Engineer: The target is a cupin type-2 domain-containing protein: MTTETLENVEGRDIGSGVSIIRERTDVDGSGPRLHQHPYRETFVIIHGRARFTIGDSEREGGAGDVLVVPAEAPHKFAVIGPEVYEAVHIHESDHFITEWLE

The starting nanobody, numbered sequentially along its chain, is: QVQLQESGGGLVQAGGSLRLSCTASGRTSSINVMGWFRQAPGKDREFVAAIDLISPGTDNAGSVKGRFTISRDNAKNTVYLQMNSLKPEDTAVYYCAAGRFFGGVEPKFYKYWGQGTQVTVSS

Predicted complex (target, then binder):
């Protein structure tokens, strides 16, 4: 059905200071385990919902929300299916850097 | 869009070792995690190990922890499963899998799958 042309784009490959992930999934509970980045990450949610854990706080993000995770803040998220989660995740670095905490 | 090809399976004596390989081809920029599942006759497919393709991060199922090691060679788009101290209960078809998140361990979180390679551990 839908063809995802580019899911992950590192800024260094396209002359940008940021790196971008286009995410689209309806699998309930999918998402990364706890991690952090040495830079800020911004989530622009276009459709659907996910449960975000940022530091000690938990919240739901949904369509129209823009969430910012500070540099060095532990975080994770889990998609709330069966509605499709569609979002753009903006990493403030020209390449992806992840420290897994779990 | 991503094809996974396993190799390295076979017959080995208990206590022996095998190394499985899985090479990804196609649109490999669309995957961030690769891993291994296994399925013994009459059982469900179970998680064995996974590795994040972008940054260091590995996970192993409790039943294989300390015996199996997952590693990667990004230049070759290949992940390896080094299986040491093999036991008869490790006998299964081993499947390479790939997906978007270094996260959950259920098969539903992995979009792409290889055809599987048989590992048989004789007692």
């Amino acid at each position: 059905m839908t063809t995802e042309t580019l899911e992950n784009v590192e800024g260094r490959d396209i002359g940008s200071g940021v790196s971008i992930i286009r995410e689209r999934t309806d699998v309930d509970g999918s998402g990364p385990r706890l991690h952090q980045h040495p830079y800020r990450e911004t989530f622009v949610i276009i459709h659907g919902r996910a449960r975000f854990t940022i530091g000690d706080s938990e919240r739901e993000g949904g369509a129209g929300d823009v969430l910012v995770v500070p540099a060095e803040a532990p975080h994770k998220f889990a998609v709330i299916g069966p509605e499709v989660y569609e979002a753009v995740h903006i990493h403030e670095s020209d390449h992806f850097i992840t420290e897994w905490l779990e | 869009q991503v094809q996974l090809q396993e190799s390295g399976g076979g017959l080995v004596q208990a206590g022996g070792s095998l190394r499985l390989s899985c090479t990804a081809s196609g649109r490999t920029s669309s995957i961030n995690v690769m891993g291994w599942f296994r399925q013994a006759p009459g059982k469900d497919r179970e998680f064995v190990a996974a590795i994040d393709l972008i940054s260091p991060g590995t996970d192993n199922a409790g039943s294989v922890k300390g015996r199996f090691t997952i590693s990667r060679d990004n230049a070759k788009n290949t992940v390896y499963l080094q299986m040491n101290s093999l036991k008869p209960e490790d006998t299964a078809v081993y499947y390479c899998a790939a997906g978007r998140f270094f996260g959950g361990v259920e098969p539903k979180f992995y979009k792409y799958w290889g055809q599987g390679t048989q590992v048989t551990v004789s007692s």

Analyst: The structures and binding effects discussed here, however plausible, are predictions rather than measurements.

Engineer: How does the nanobody's D59E, F101Y double mutant look for binding?

Analyst: Poor; predicted binding deteriorates sharply. Binder Asp59 originally forms a salt bridge with target Arg33, while Phe101 in CDR3 nestles against target Glu23, Ser30, Gly31, Pro32 and Phe77. The mutant has no reliable docking arrangement. The longer acid or the added hydroxyl may fit badly, but their effects cannot be separated.

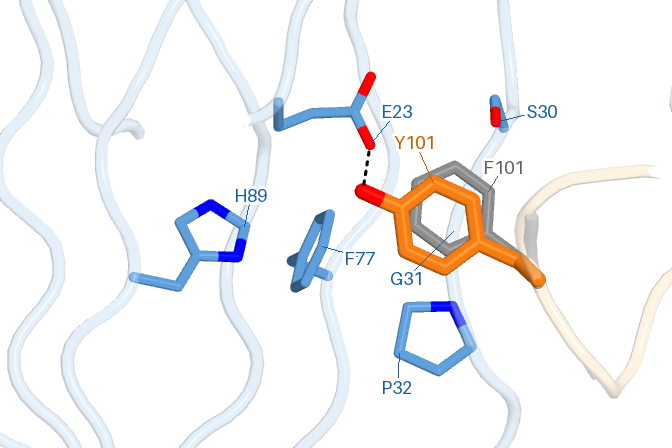
F101Y beside target Glu23, Pro32 and Phe77, with the old side chain gray, the new one orange and target residues blue. Each close-up shows one of several predicted models, with close polar atoms joined by dashes; a bond that most other predictions lack is treated as absent in the text.

Engineer: After F109L, does the nanobody bind more or less avidly?

Analyst: Far less avidly, the prediction suggests. Phe109 in CDR3 rests on the target loop at Val27, Gly29 and Ser30, and with leucine no convincing complex emerges. A flat ring probably covers these small residues better than a branched chain.

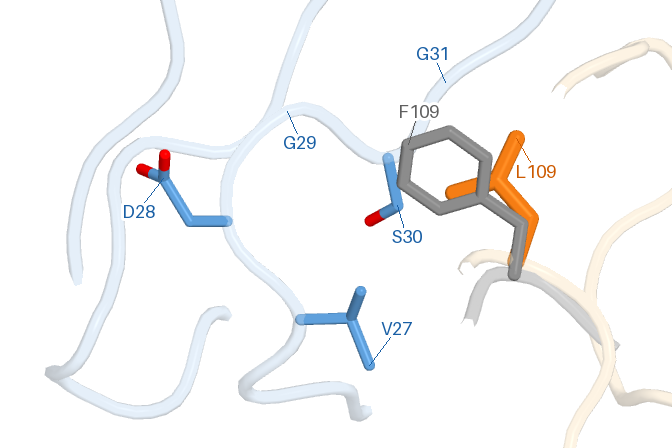
F109L beside target Val27, Gly29 and Ser30.

Engineer: Is N32Y worth synthesizing if my goal is tighter binding?

Analyst: No, it is expected to bind much worse. Asn32 in CDR1 hydrogen-bonds to target Asn8, whereas the mutant cannot be placed with confidence. Tyrosine may be too bulky for that short polar link.

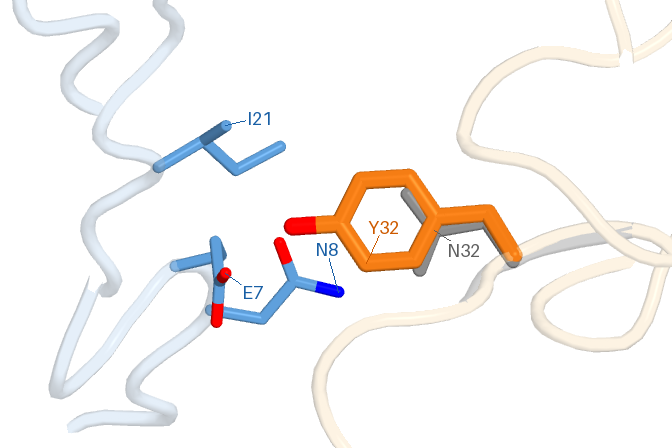
N32Y overlaid on the earlier design's pose, near target Glu7, Asn8 and Ile21.

Engineer: How does D52E look?

Analyst: Unfavorable; computed binding falls steeply. Asp52 in CDR2 touches and hydrogen-bonds to target Trp100, and glutamate leaves the docking uncertain. Since the charge is unchanged, the extra methylene is the likely problem.

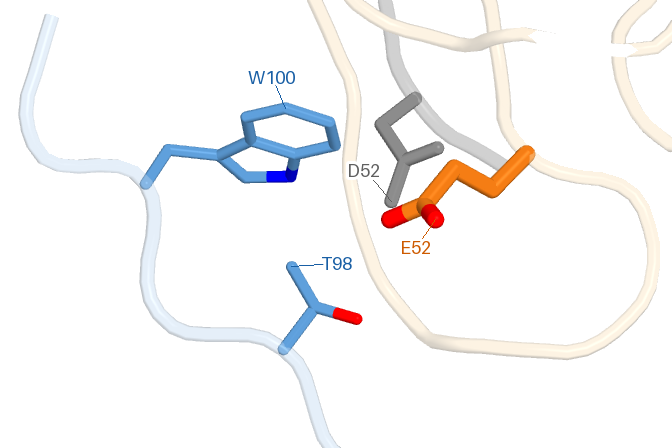
D52E beside target Thr98 and Trp100.

Engineer: Does G103L make binding more or less avid?

Analyst: Much less avid, by prediction. Gly103 in CDR3 uses its backbone to hydrogen-bond to target Arg33, and the mutant finds no dependable fit. Leucine may crowd the site or disfavor a backbone shape that glycine allows.

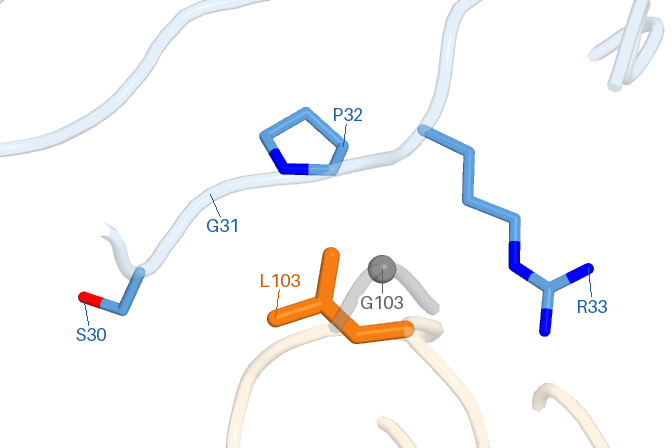
G103L beside target Gly31, Pro32 and Arg33.

Engineer: Would F102L be worth making?

Analyst: No, its modelled binding is far weaker. Phe102 in CDR3 lies against target Arg33 and Trp100, and shares a backbone hydrogen bond with that arginine. No clear binding mode remains with leucine. Aromatic rings pair well with both arginine and tryptophan, so hydrophobicity alone may be insufficient.

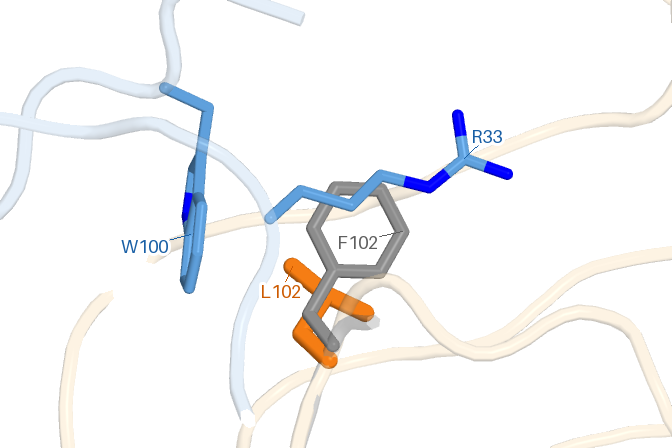
F102L beside target Arg33 and Trp100.

Engineer: What is the outlook for F101Q?

Analyst: Poor; predicted binding drops heavily. The binder's ring contacts target Pro32, Phe77 and their neighbors, while glutamine yields no trustworthy complex. A flexible amide probably cannot replace that nonpolar surface.

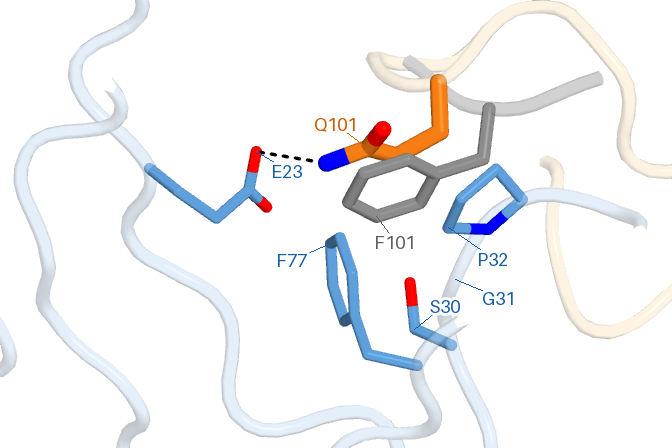
F101Q beside target Glu23, Pro32 and Phe77.

Engineer: After R27Q and I54Y together, is binding more or less avid?

Analyst: More avid, according to the prediction. Arg27 in CDR1 contacts target Thr5, hydrogen-bonds to its backbone and forms a salt bridge with target Glu7; Gln27 simply leans on that glutamate. In CDR2, Ile54 only grazes target Phe96, whereas Tyr54 sits against target Glu10 and Phe96 and hydrogen-bonds to Asn8.

Binder Ser29 also gains contact with target Glu7 and a backbone bond to Asn8, while binder Arg100 trades its Glu7 contact for a hydrogen bond to the backbone of target Arg22. Tyrosine's reach plausibly helps, but neither substitution can be credited alone. Both carry forward in the current lead.

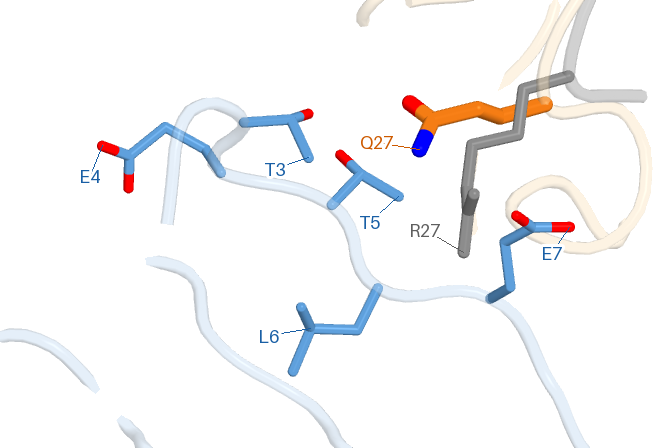
R27Q beside target Thr5 and Glu7.

Engineer: Is Y54R on that lead worth synthesizing?

Analyst: No, it is predicted to bind far worse. Replacing the ring that meets target Asn8, Glu10 and Phe96 leaves no credible bound arrangement. Arginine could in principle pair with the glutamate, but a flexible, charged chain may suit the phenylalanine poorly.

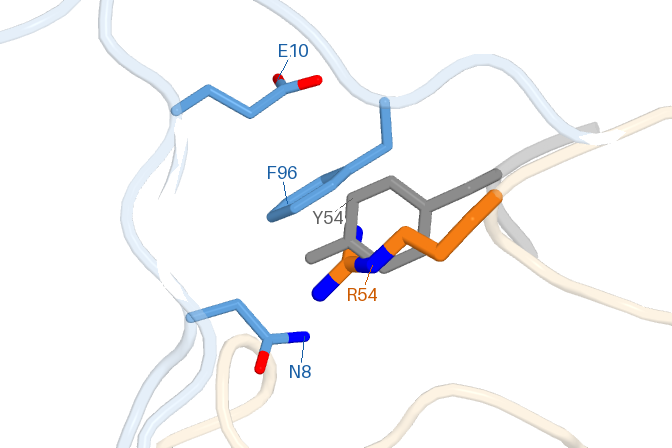
Y54R overlaid on the earlier design's pose, near target Asn8, Glu10 and Phe96.

Engineer: How does S29K look for binding?

Analyst: Promising: predicted binding improves. Lys29 in CDR1 keeps serine's contact with target Glu7 and its backbone hydrogen bonds to target Asn8, and adds a salt bridge to Asp13 in a target helix. The long, positive chain probably helps by reaching an acid that serine cannot. Elsewhere, binder Lys111 gains a hydrogen bond to the backbone of target Thr3, and binder Lys108 leaves target Val27. S29K joins the current lead.

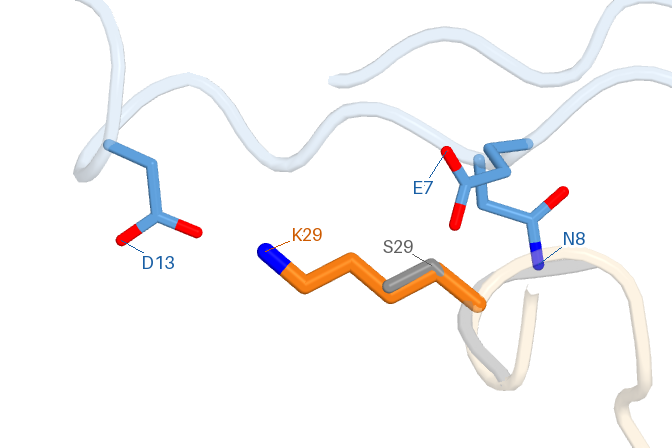
S29K beside target Glu7, Asn8 and Asp13.

Engineer: With S55M, does it bind more or less avidly?

Analyst: Far less avidly, as modelled. Ser55 in CDR2 sits against target Thr98 and hydrogen-bonds to its backbone; the mutant's placement is unresolved. Methionine is larger and lacks the hydroxyl, and either difference could matter.

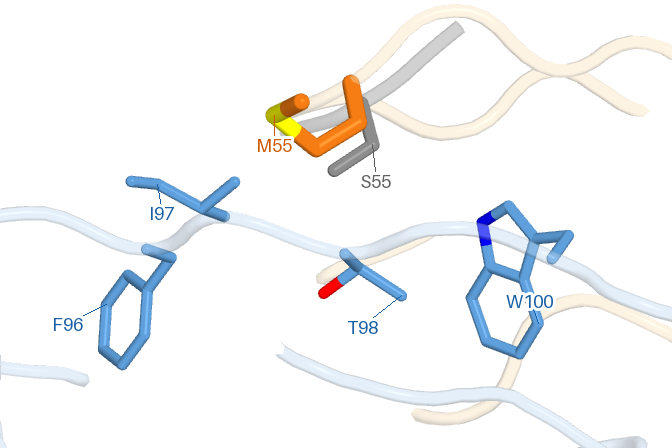
S55M beside target Phe96, Thr98 and Trp100.

Engineer: Should I synthesize S30H with R100F for tighter binding?

Analyst: No, expect much weaker binding. Arg100 in CDR3 forms a salt bridge with target Glu23, touches Thr5, and hydrogen-bonds to Asn8 and the backbones of Leu6 and Arg22. Phe100 merely brushes that glutamate. Binder Ser30 rests on target Thr5 and Glu7, whereas His30 scarcely reaches Leu6 and Glu7.

The binder also loses its Gln27 contact, Lys29 salt bridge and Tyr54 hydrogen bond. Removing arginine's polar network is a plausible cause, though histidine may contribute.

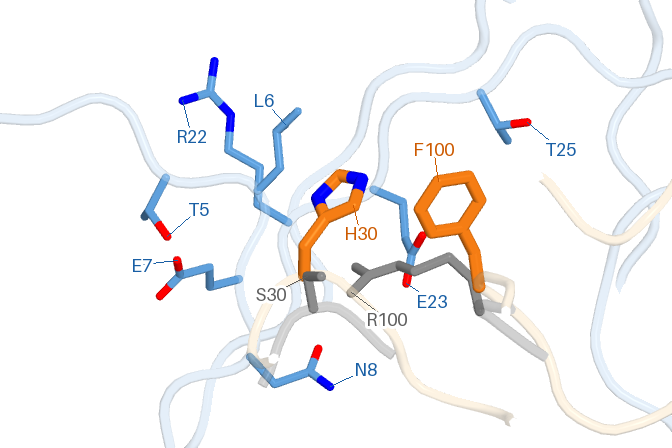
R100F and S30H beside target Thr5, Glu7, Asn8 and Glu23.

Engineer: How does D52E look on the current lead?

Analyst: Poor; computed binding again deteriorates greatly. Here both aspartate and glutamate lie against target Trp100, so the contacts do not explain the loss.

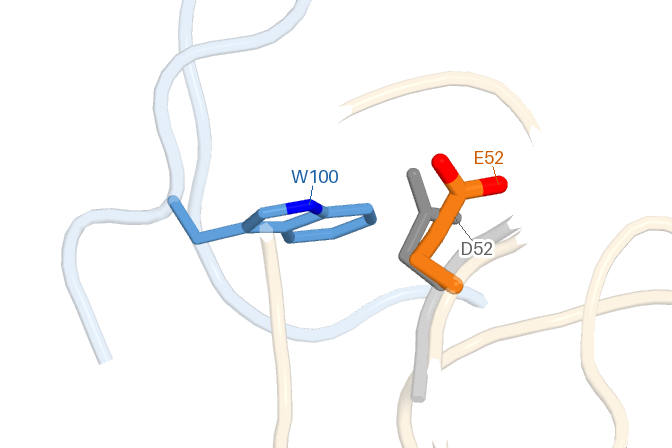
D52E beside target Trp100.

Engineer: After N32P with F109L, is binding more or less avid?

Analyst: Much less avid, the prediction indicates, with no settled docking. Proline removes the amide that bonds to target Asn8, and leucine removes the ring over target Val27, Gly29 and Ser30. F109L alone is already damaging in the starting design, so proline's share is unknown.

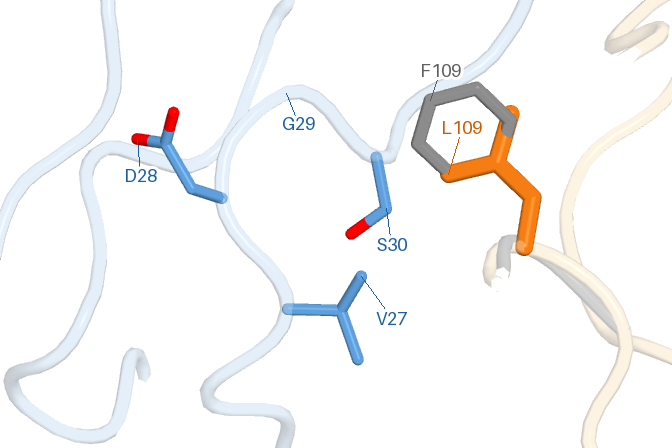
F109L overlaid on the earlier design's pose, near target Val27, Gly29 and Ser30.

Engineer: Is the nanobody's S30T mutant worth making?

Analyst: Probably not; predicted binding is about unchanged. Threonine touches target Thr5 and Glu7 just as serine does, and binder Arg100 adds packing against target Glu23. Either small hydroxyl side chain seems acceptable. The current lead keeps serine.

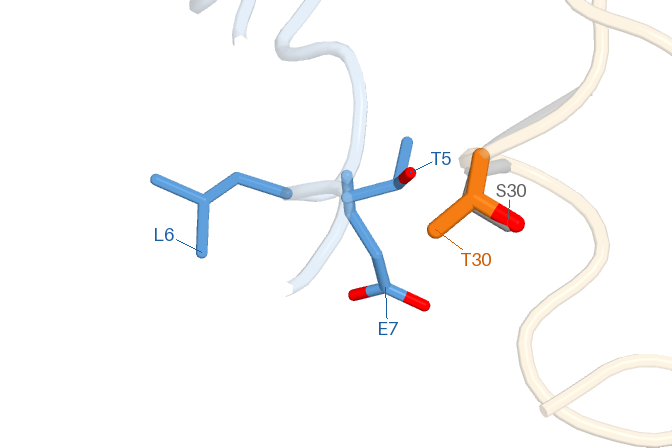
S30T beside target Thr5, Leu6 and Glu7.

Engineer: How do Y54W and Y112R look together?

Analyst: Unremarkable, with modelled binding much the same. Trp54 still meets target Glu10 and Phe96, but touches Asn8 without tyrosine's hydrogen bond. Tyr112 in CDR3 only skims target Thr5, and Arg112 has no consistent partner.

Binder Gln27 shifts from target Glu7 to Glu4, and binder Lys29 loses its Glu7 contact and one backbone bond to target Asn8. Meanwhile, binder Asp52 and Lys108 regain, respectively, a hydrogen bond to target Trp100 and contact with target Val27. These changes may offset each other. Neither substitution is kept.

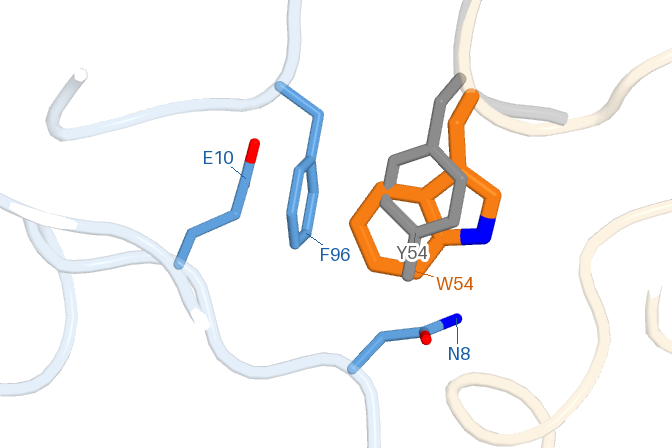
Y54W beside target Asn8, Glu10 and Phe96.

Engineer: After S55I with G103V, does it bind more or less avidly?

Analyst: Far less avidly, by prediction. The lead's serine hydrogen-bonds to target Thr98 and its glycine to target Arg33, but the mutant has no well-defined complex. Branched side chains may crowd both sites, consistent with S55M and G103L, although this pair isolates neither effect.

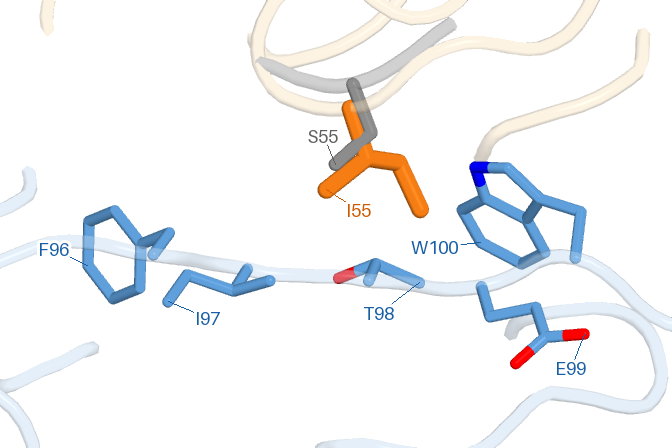
S55I overlaid on the earlier design's pose, near target Phe96, Thr98 and Trp100.

Engineer: Which design comes out best overall?

Analyst: The one carrying R27Q, S29K and I54Y, with a confidently modelled interface and far better predicted binding than the start: QVQLQESGGGLVQAGGSLRLSCTASGQTKSINVMGWFRQAPGKDREFVAAIDLYSPGTDNAGSVKGRFTISRDNAKNTVYLQMNSLKPEDTAVYYCAAGRFFGGVEPKFYKYWGQGTQVTVSS

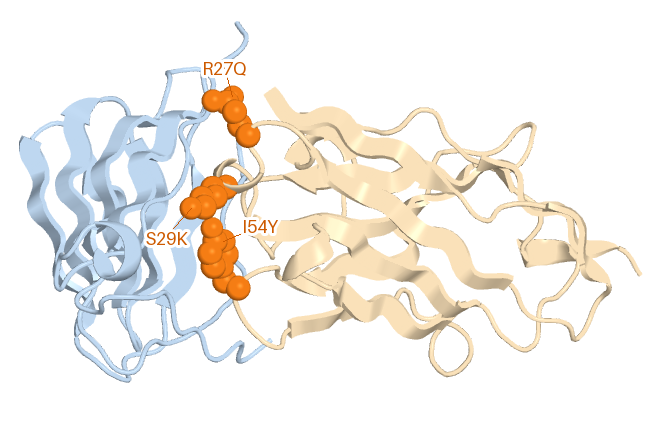
The final complex, with the target pale blue, the binder pale orange and side chains that differ from the start as orange spheres.

Engineer: What does this target want from a binder?

Analyst: The predictions favor a CDR3 with phenylalanines at 101, 102 and 109 and glycine at 103, covering the target's loop from Val27 to Arg33, plus Phe77 and Trp100. They favor positive side chains that reach target acids: Lys29 for Asp13 and, on less isolated evidence, Arg100 for Glu23. At binder position 54, an aromatic ring appears to suit target Phe96.

Elsewhere on the binder, they favor compact polar residues: Asn32, Asp52, Ser55, and serine or threonine at 30. Gln27 and Asp59 belong to the best design, but neither is assessed alone. The predictions argue against replacing the CDR3 phenylalanines, adding bulk at 32, 55 or 103, putting arginine at 54, or lengthening Asp52 by even one carbon.